Q: The target is a DUF6922 domain-containing protein from Candidatus Nomurabacteria: MNINKNIPFSIKRLFWDVNKEKLNTNLHKKNIIERILNYGVLADWKWLSSVYNKKEILETINSKDKFNRKNIRQGASHLASILFK

The starting antibody Fv, numbered sequentially along each of its heavy (HC) and light (LC) chains, is: VH: DVQLQESGPSLVKPSQTLSLTCSVTGDSITSGYWSWIRKFPGNRLEYMGYVSSSGSTNYNPSLKSRISITRDTSKNQYYLDLNSVTTEDTATYYCANLMEYYWGQGTLVTVSA VL: DIVLTQSPATLSVTPGNSVSLSCRASQSVQIFLHWYQQKSHESPRLLIKAATTRDSGIPSRFSGSGSGTDFTLSINSVETEDFGMYFCQQDFTENFTFGGGTKLEIK

The two are predicted to dock like this:
Amino acid sequence: MNINKNIPFSIKRLFWDVNKEKLNTNLHKKNIIERILNYGVLADWKWLSSVYNKKEILETINSKDKFNRKNIRQGASHLASILFK
Amino acid sequence: DVQLQESGPSLVKPSQTLSLTCSVTGDSITSGYWSWIRKFPGNRLEYMGYVSSSGSTNYNPSLKSRISITRDTSKNQYYLDLNSVTTEDTATYYCANLMEYYWGQGTLVTVSA
Amino acid sequence: DIVLTQSPATLSVTPGNSVSLSCRASQSVQIFLHWYQQKSHESPRLLIKAATTRDSGIPSRFSGSGSGTDFTLSINSVETEDFGMYFCQQDFTENFTFGGGTKLEIK
Repeated sequence: MNINKNIPFSIKRLFWDVNKEKLNTNLHKKNIIERILNYGVLADWKWLSSVYNKKEILETINSKDKFNRKNIRQGASHLASILFK
Repeated sequence: DVQLQESGPSLVKPSQTLSLTCSVTGDSITSGYWSWIRKFPGNRLEYMGYVSSSGSTNYNPSLKSRISITRDTSKNQYYLDLNSVTTEDTATYYCANLMEYYWGQGTLVTVSA
Repeated sequence: DIVLTQSPATLSVTPGNSVSLSCRASQSVQIFLHWYQQKSHESPRLLIKAATTRDSGIPSRFSGSGSGTDFTLSINSVETEDFGMYFCQQDFTENFTFGGGTKLEIK
């Protein structure tokens, strides 16, 4: 998990608001998981599971920001809890 | 600051190969997706293709038999070759990184006998 | 190919008035639609990314809305510097496509 992985086009398109070539799968794990769960298609979820284990994904689903808010929409959170259990 | 600059001939004869260079400063072409786009008379834009950081290419299917996009990472340049041009290939050609939203100034290429 | 159809082809407007430009995709592109402005003899300028997000430095009179197949660029209180071409572009697939453009001109 400490090796930065190549990020394919379909994942990079999800990061319209940042320089996509600076994304790092170790440093930006929470953001990558959140973005894929909120905006990704099924193939993107498969890539996600190839890079991060179920524990890492579930920990992100259950996390909240400093304002005690979840950053993953409810439908995506529910589906991910079923698929990555 | 990232800058892209097109260079090459402004006039090409039918049946010849149109060859253009994009010189990139402020960023390395060893990362990202480096594209060619053209604008026809009448203001229609057409995505032509890209070369990626790995050197892999993606081409518009309408051009696939005629187009080649290559790069030279030591010069930080990438190239367009469009074979067998006709007058319908007359356009302003842009280099661009569409994923990071960088565009060159554009260069008009006229295909005329 | 994902076809992007822009309408109207031409909009004539008096400065100070507001306009809306339409982009319709032939299939869903989710939110992966971007808006560009291009003035004569200039390269395209990014206005809106991912349907609704203004690029840095773009005036607040520009706004984007929509998802799926129907997208709108709105310009509130058009200024004289806004005249030119407007294009939508999708990056939902690696085979990027552009709309046919809307020309915004002075009435």

A: All structures and binding outcomes here are computer predictions, not measurements.

Q: What does LC E94H do in CDR-L3?

A: Predicted binding is reduced. LC Glu94 rests against target Phe9, and histidine swaps its flexible, acidic side chain for a ring. The candidate has no reliable placement on the target, so it is unclear whether shape or charge matters more.

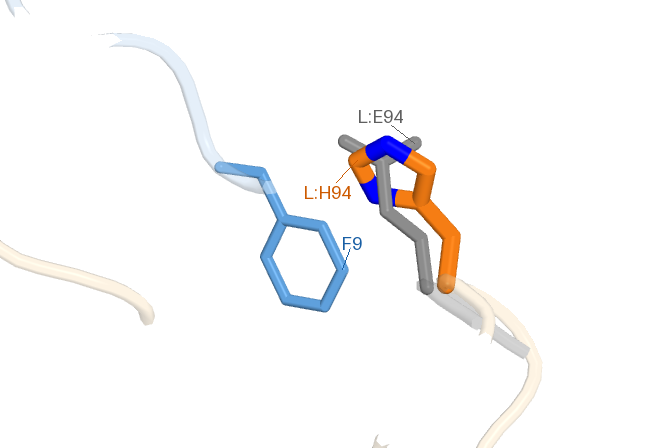
LC E94H near target Phe9, with the old side chain gray, the new one orange and the target blue. In every panel, a dashed line is a polar contact in that particular model; the description keeps to bonds found in a majority of the models.

Q: How about LC T53I in CDR-L2?

A: Predicted affinity decreases sharply. LC Thr53 only grazes target Trp16, yet with isoleucine the complex becomes uncertain. The added bulk or the missing hydroxyl may be poorly tolerated beside that ring.

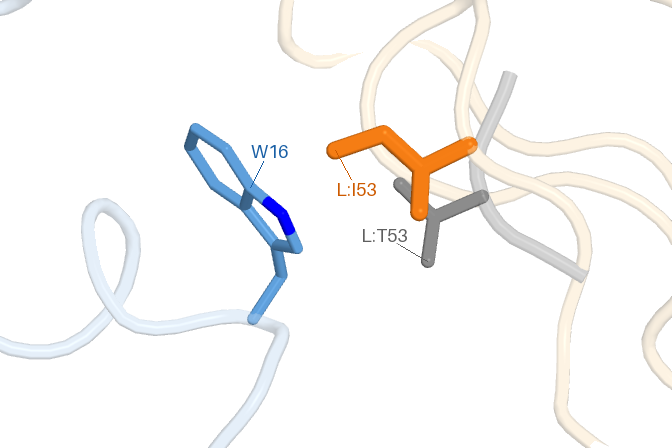
LC T53I beside target Trp16.

Q: What happens with HC Y101H in CDR-H3?

A: Predicted binding is greatly reduced. HC Tyr101 lightly brushes target Trp16 and Lys20, while the histidine candidate cannot be positioned with confidence. Tyrosine's longer reach may matter more than those faint contacts suggest.

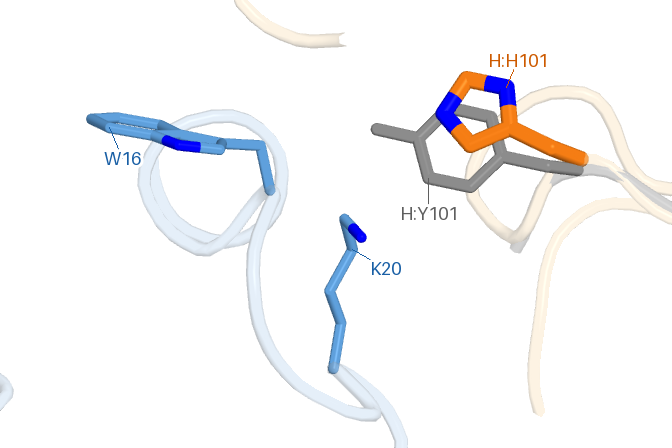
HC Y101H with target Trp16 and Lys20.

Q: And HC Y101D at the same position?

A: Again, predicted affinity decreases steeply, and no dependable arrangement emerges. An acid might seem suited to nearby target Lys20, but aspartate is short and gives up the aromatic surface beside target Trp16. The starting design remains the running best.

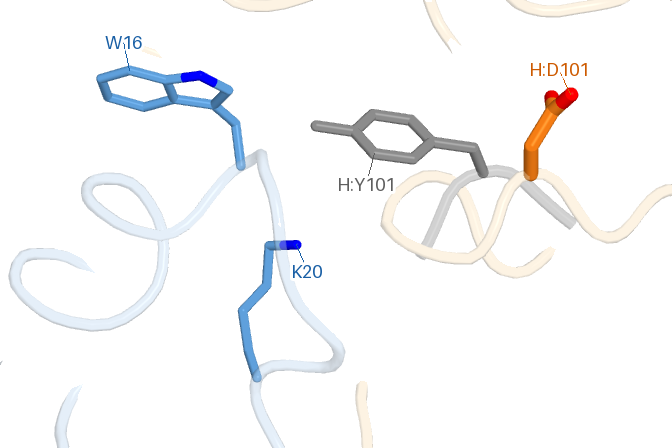
HC Y101D laid onto the earlier design's pose, with target Trp16 and Lys20.

Q: What comes of LC F92W in CDR-L3?

A: Predicted binding is improved, making this the running best. Like phenylalanine, LC Trp92 lies against target Arg13 and hydrogen-bonds to it through the backbone, but it also reaches target Val41. LC Phe32 gains contact with target Tyr39 as well. The larger ring plausibly extends the nonpolar contact area.

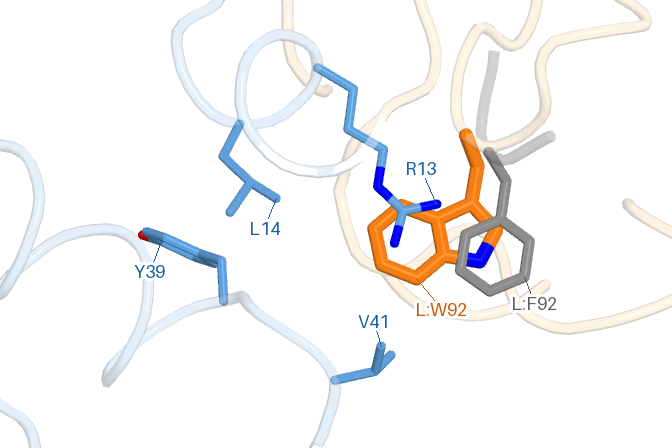
LC F92W with target Arg13, Leu14, Tyr39 and Val41.

Q: Suppose HC Y101D comes together with LC T93I in CDR-L3?

A: Predicted binding is strongly reduced. LC Thr93 skims target Phe9, and HC Tyr101 skims target Trp16 and Lys20, but neither new residue can be located reliably. Since the aspartate is already damaging alone, this says little about the isoleucine.

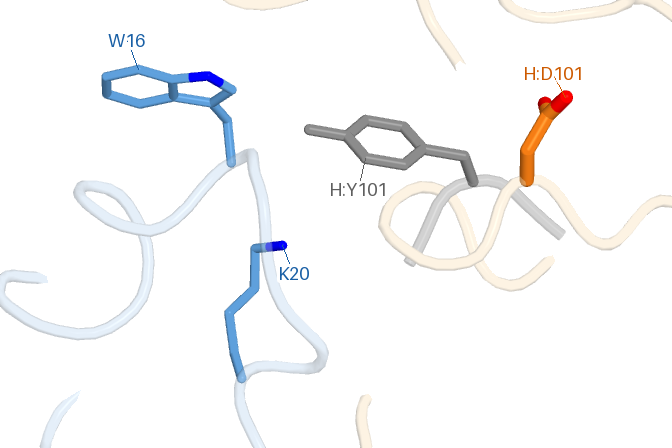
HC Y101D overlaid on the earlier design's pose, near target Trp16 and Lys20.

Q: How do HC M99L and HC Y101F fare together in CDR-H3?

A: There is a large decrease in predicted affinity. HC Met99 nestles among target Phe9, Lys12, Arg13 and Lys20, with a backbone hydrogen bond to the last. The candidate's binding geometry is unresolved. Branched leucine may fit poorly where flexible methionine lies, or the HC Tyr101 hydroxyl may be missed; the pair cannot separate these explanations.

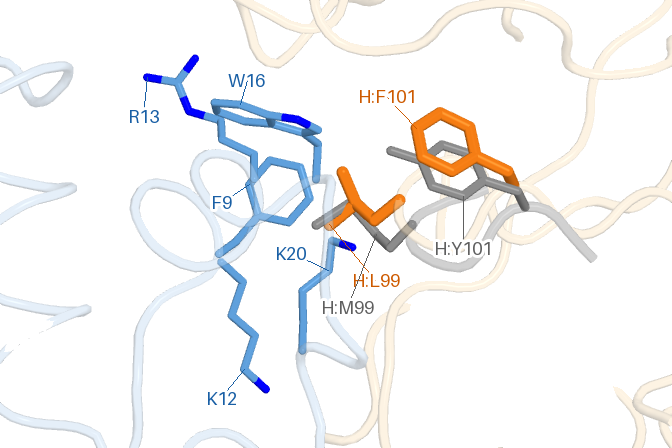
HC M99L and HC Y101F with target Phe9, Lys12, Arg13, Trp16 and Lys20.

Q: What about LC D55E in CDR-L2 with LC D91A in CDR-L3?

A: Predicted affinity increases, and both replacements join LC F92W in the running best. Before and after, LC position 55 has no stable target contact and LC position 91 just brushes target Phe9 and Arg13.

The changes appear elsewhere: HC Tyr101 gains a hydrogen bond to the backbone of target Trp16, LC Thr53 settles against that residue, and HC Met99 loses its packing with target Arg13. The loops may shift subtly, but neither replacement can be credited alone.

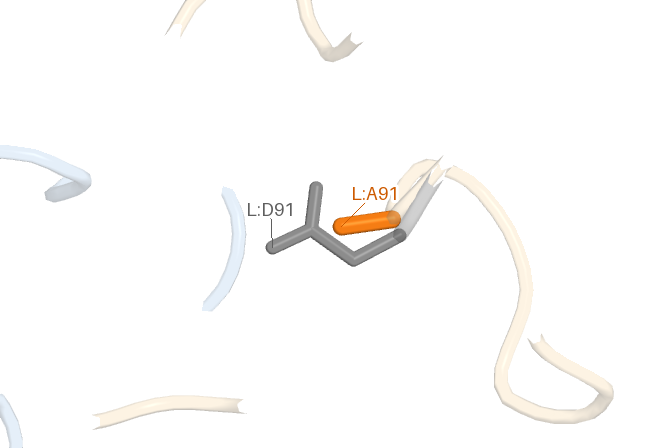
LC D91A, with no target residue close enough to be drawn.

Q: Where does HC E100T in CDR-H3 lead?

A: To greatly reduced predicted binding. HC Glu100 contacts target Asn19 and Lys20, forming both a salt bridge with the lysine and a hydrogen bond to its backbone. Threonine yields no trustworthy complex. It is short and neutral, and losing the salt bridge probably outweighs any relief of repulsion from target Glu21.

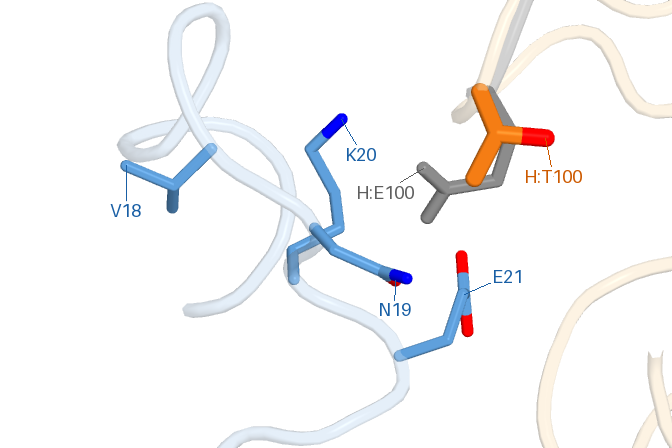
HC E100T with target Val18, Asn19, Lys20 and Glu21.

Q: What is the effect of LC F32Y in CDR-L1?

A: Predicted affinity decreases markedly. LC Phe32 sits among target Arg13, Leu14, Trp16 and Tyr39, whereas the tyrosine candidate has no clear placement. The added hydroxyl may lack room or a hydrogen-bond partner in this largely nonpolar setting.

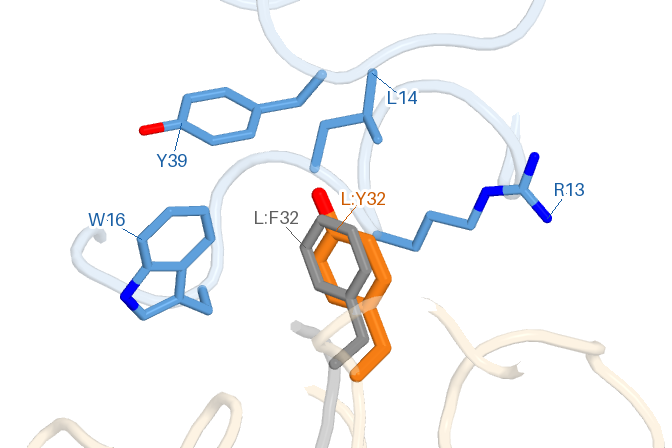
LC F32Y with target Arg13, Leu14, Trp16 and Tyr39.

Q: And HC Y101T combined with LC A50W in CDR-L2?

A: Predicted binding is much reduced. Both original residues engage target Trp16, HC Tyr101 by hydrogen-bonding to its backbone and LC Ala50 by close packing. The new contacts are uncertain. Threonine may be too short or tryptophan too bulky, and either could account for the loss.

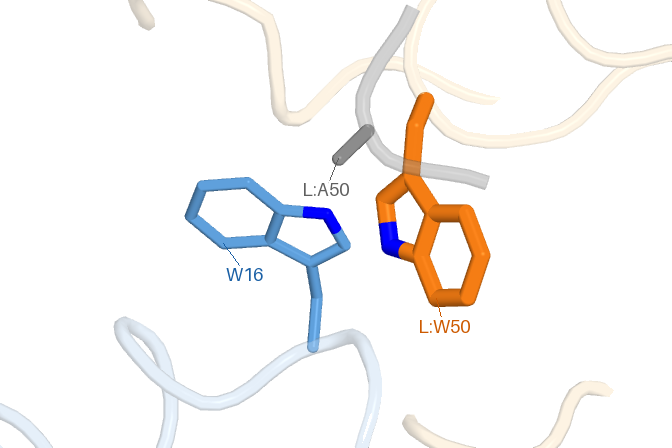
LC A50W beside target Trp16.

Q: How does HC Y33L in CDR-H1 compare?

A: Predicted affinity decreases. HC Tyr33 leans against target Phe9, while leucine makes only glancing contact with target Phe9 and Glu21. This suggests that a broad aromatic ring suits the spot better than a smaller aliphatic group.

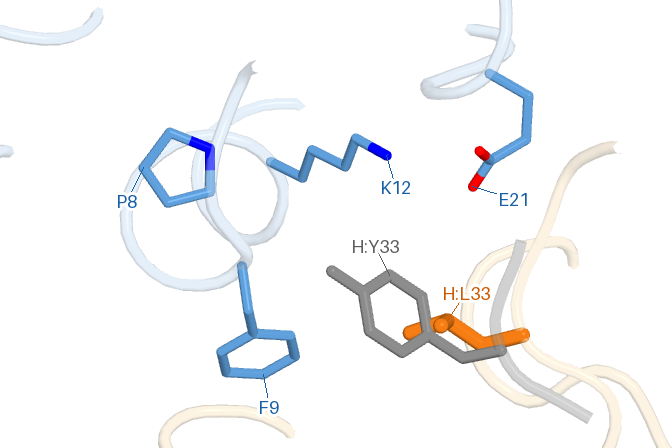
HC Y33L with target Pro8, Phe9, Lys12 and Glu21.

Q: What if LC W92F restores the original residue?

A: Predicted binding is reduced, so tryptophan stays. Phenylalanine keeps the interactions with target Arg13 but loses target Val41, and LC Phe32 loses target Tyr39. This mirrors the earlier gain and supports a role for the larger ring's reach.

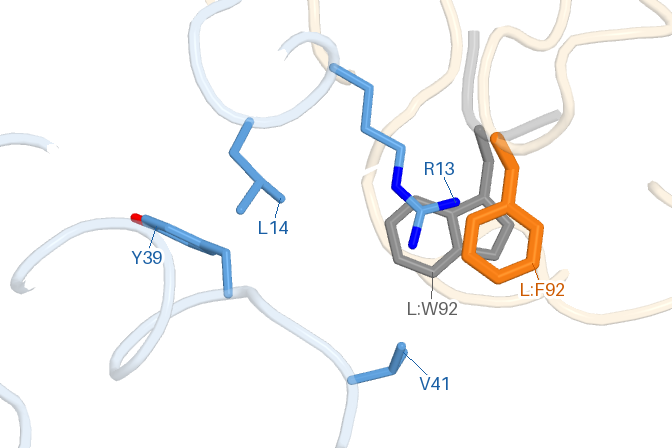
LC W92F with target Arg13, Leu14, Tyr39 and Val41.

Q: What follows from HC M99E plus LC I31Y in CDR-L1?

A: A steep decrease in predicted affinity. HC Met99 contacts target Phe9, Lys12 and Lys20, and LC Ile31 lies against target Trp16 and Tyr39. The candidate finds no convincing fit. Burying glutamate could be costly despite the nearby lysines, or tyrosine could crowd the target's rings; neither effect is isolated.

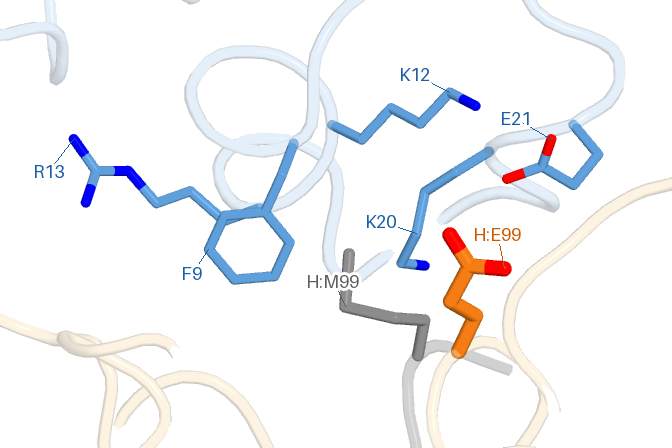
HC M99E laid onto the earlier design's pose, with target Phe9, Lys12, Arg13, Lys20 and Glu21.

Q: How does LC F32V turn out?

A: Predicted binding is severely reduced, with no well-defined complex. Valine is nonpolar but probably too small to span target Arg13, Leu14, Trp16 and Tyr39 as LC Phe32 does. Together with the tyrosine result, this points to a closely matched site.

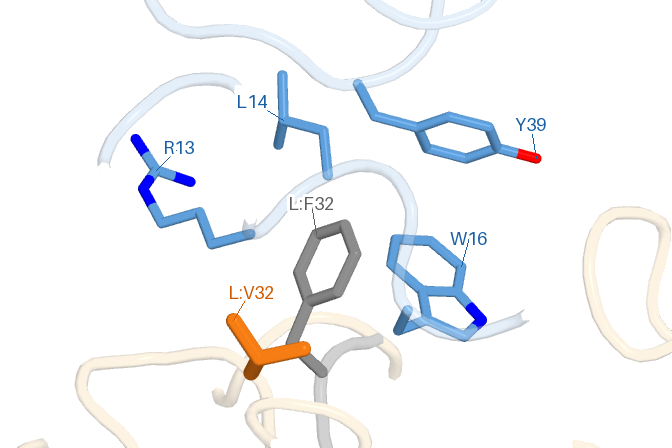
LC F32V among target Arg13, Leu14, Trp16 and Tyr39.

Q: What about LC K49R in the framework?

A: Predicted affinity decreases. Arginine retains lysine's packing against target Trp16 and adds a hydrogen bond to its backbone, so the contacts do not explain the result.

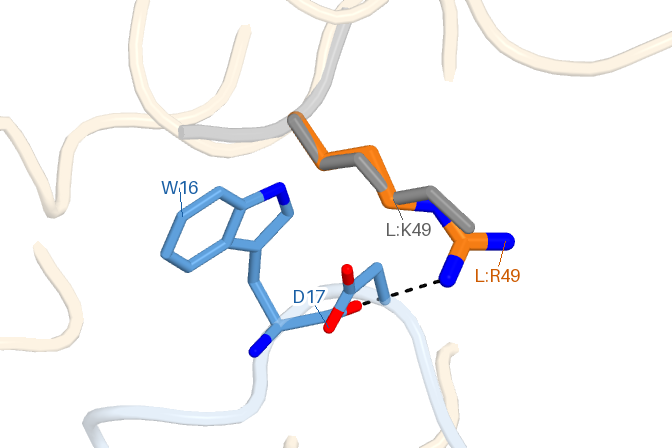
LC K49R with target Trp16 and Asp17.

Q: What does HC S53D do in CDR-H2?

A: Predicted binding is improved, and this becomes the running best. HC Ser53 has no persistent target contact, while aspartate sits near the similarly charged target Glu21. Packing is also lost between HC Ser31 and target Glu21, and between LC Thr53 and target Trp16. These changes offer no clear reason for the gain.

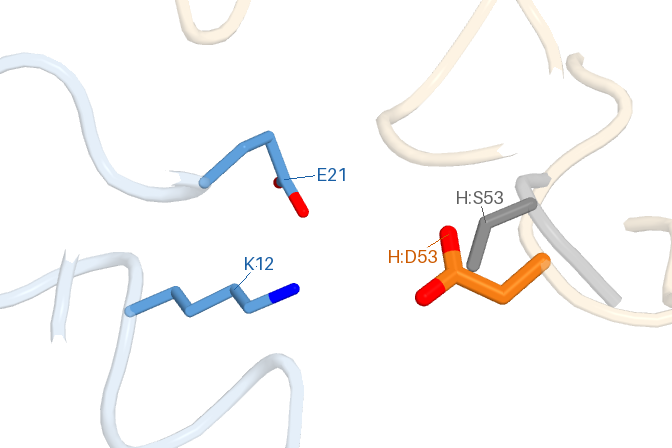
HC S53D with target Lys12 and Glu21.

Q: And LC I31M with LC F32R in CDR-L1?

A: Predicted affinity decreases greatly. Both original residues contact target Trp16 and Tyr39, with LC Phe32 also reaching target Arg13 and Leu14. The candidate's orientation is uncertain. A positive charge near target Arg13 is a plausible problem, though methionine may contribute too.

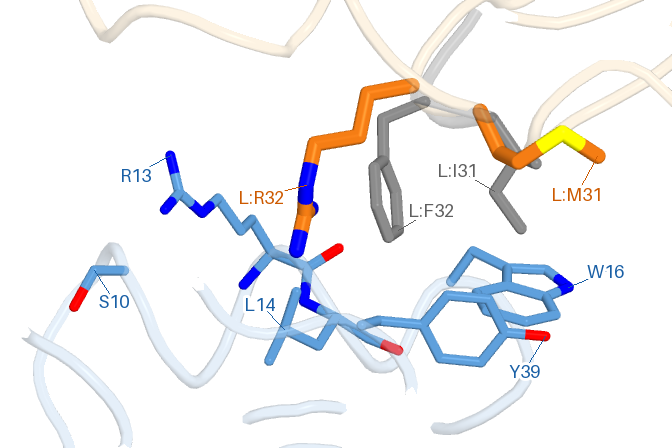
LC F32R and LC I31M laid onto the earlier design's pose, with target Ser10, Arg13, Leu14, Trp16 and Tyr39.

Q: Which design is best overall?

A: The one carrying HC S53D with LC D55E, D91A and F92W. Its predicted binding is greatly improved over the start, although confidence in the modelled interface is only moderate. Its sequence is: VH: DVQLQESGPSLVKPSQTLSLTCSVTGDSITSGYWSWIRKFPGNRLEYMGYVSDSGSTNYNPSLKSRISITRDTSKNQYYLDLNSVTTEDTATYYCANLMEYYWGQGTLVTVSA VL: DIVLTQSPATLSVTPGNSVSLSCRASQSVQIFLHWYQQKSHESPRLLIKAATTRESGIPSRFSGSGSGTDFTLSINSVETEDFGMYFCQQAWTENFTFGGGTKLEIK

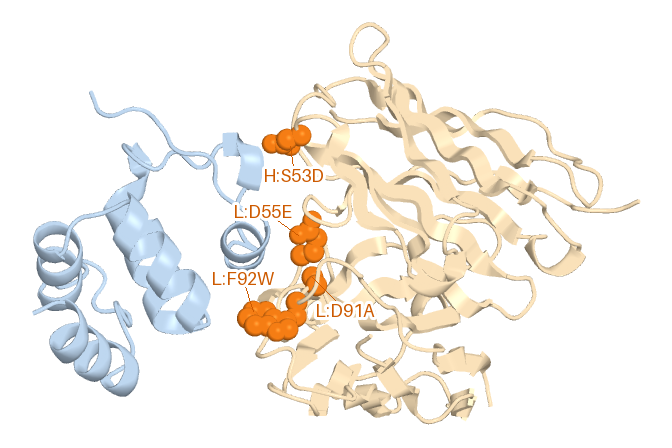
The final complex, with the target pale blue, the binder pale orange and side chains that differ from the start as orange spheres.

Q: What does this target want from a binder?

A: The predictions favor close nonpolar packing around target Trp16 and Tyr39, supplied by LC Ile31 and Phe32, with LC Lys49 and small LC Ala50 also against the tryptophan. Polar groups complete that region: LC Thr53 hydrogen-bonds to target Trp16, HC Tyr101 to its backbone, and LC Gln30 to the backbone of target Tyr39. A large ring at LC position 92 is preferred for spanning target Arg13 and Val41.

Target Phe9 is met by aromatic HC Tyr33 and LC Phe96, along with flexible HC Met99 and LC Glu94, while target Lys20 pairs with acidic HC Glu100. The predictions also favor HC Asp53 and the combination of LC Glu55 and Ala91, for less evident reasons.

They argue against shrinking the rings at HC positions 33 and 101 or LC position 92, altering LC Phe32, enlarging LC Lys49 or Thr53, and giving up HC Glu100 or LC Glu94. Even a conservative replacement, or one that adds a hydrogen bond, can reduce predicted binding here.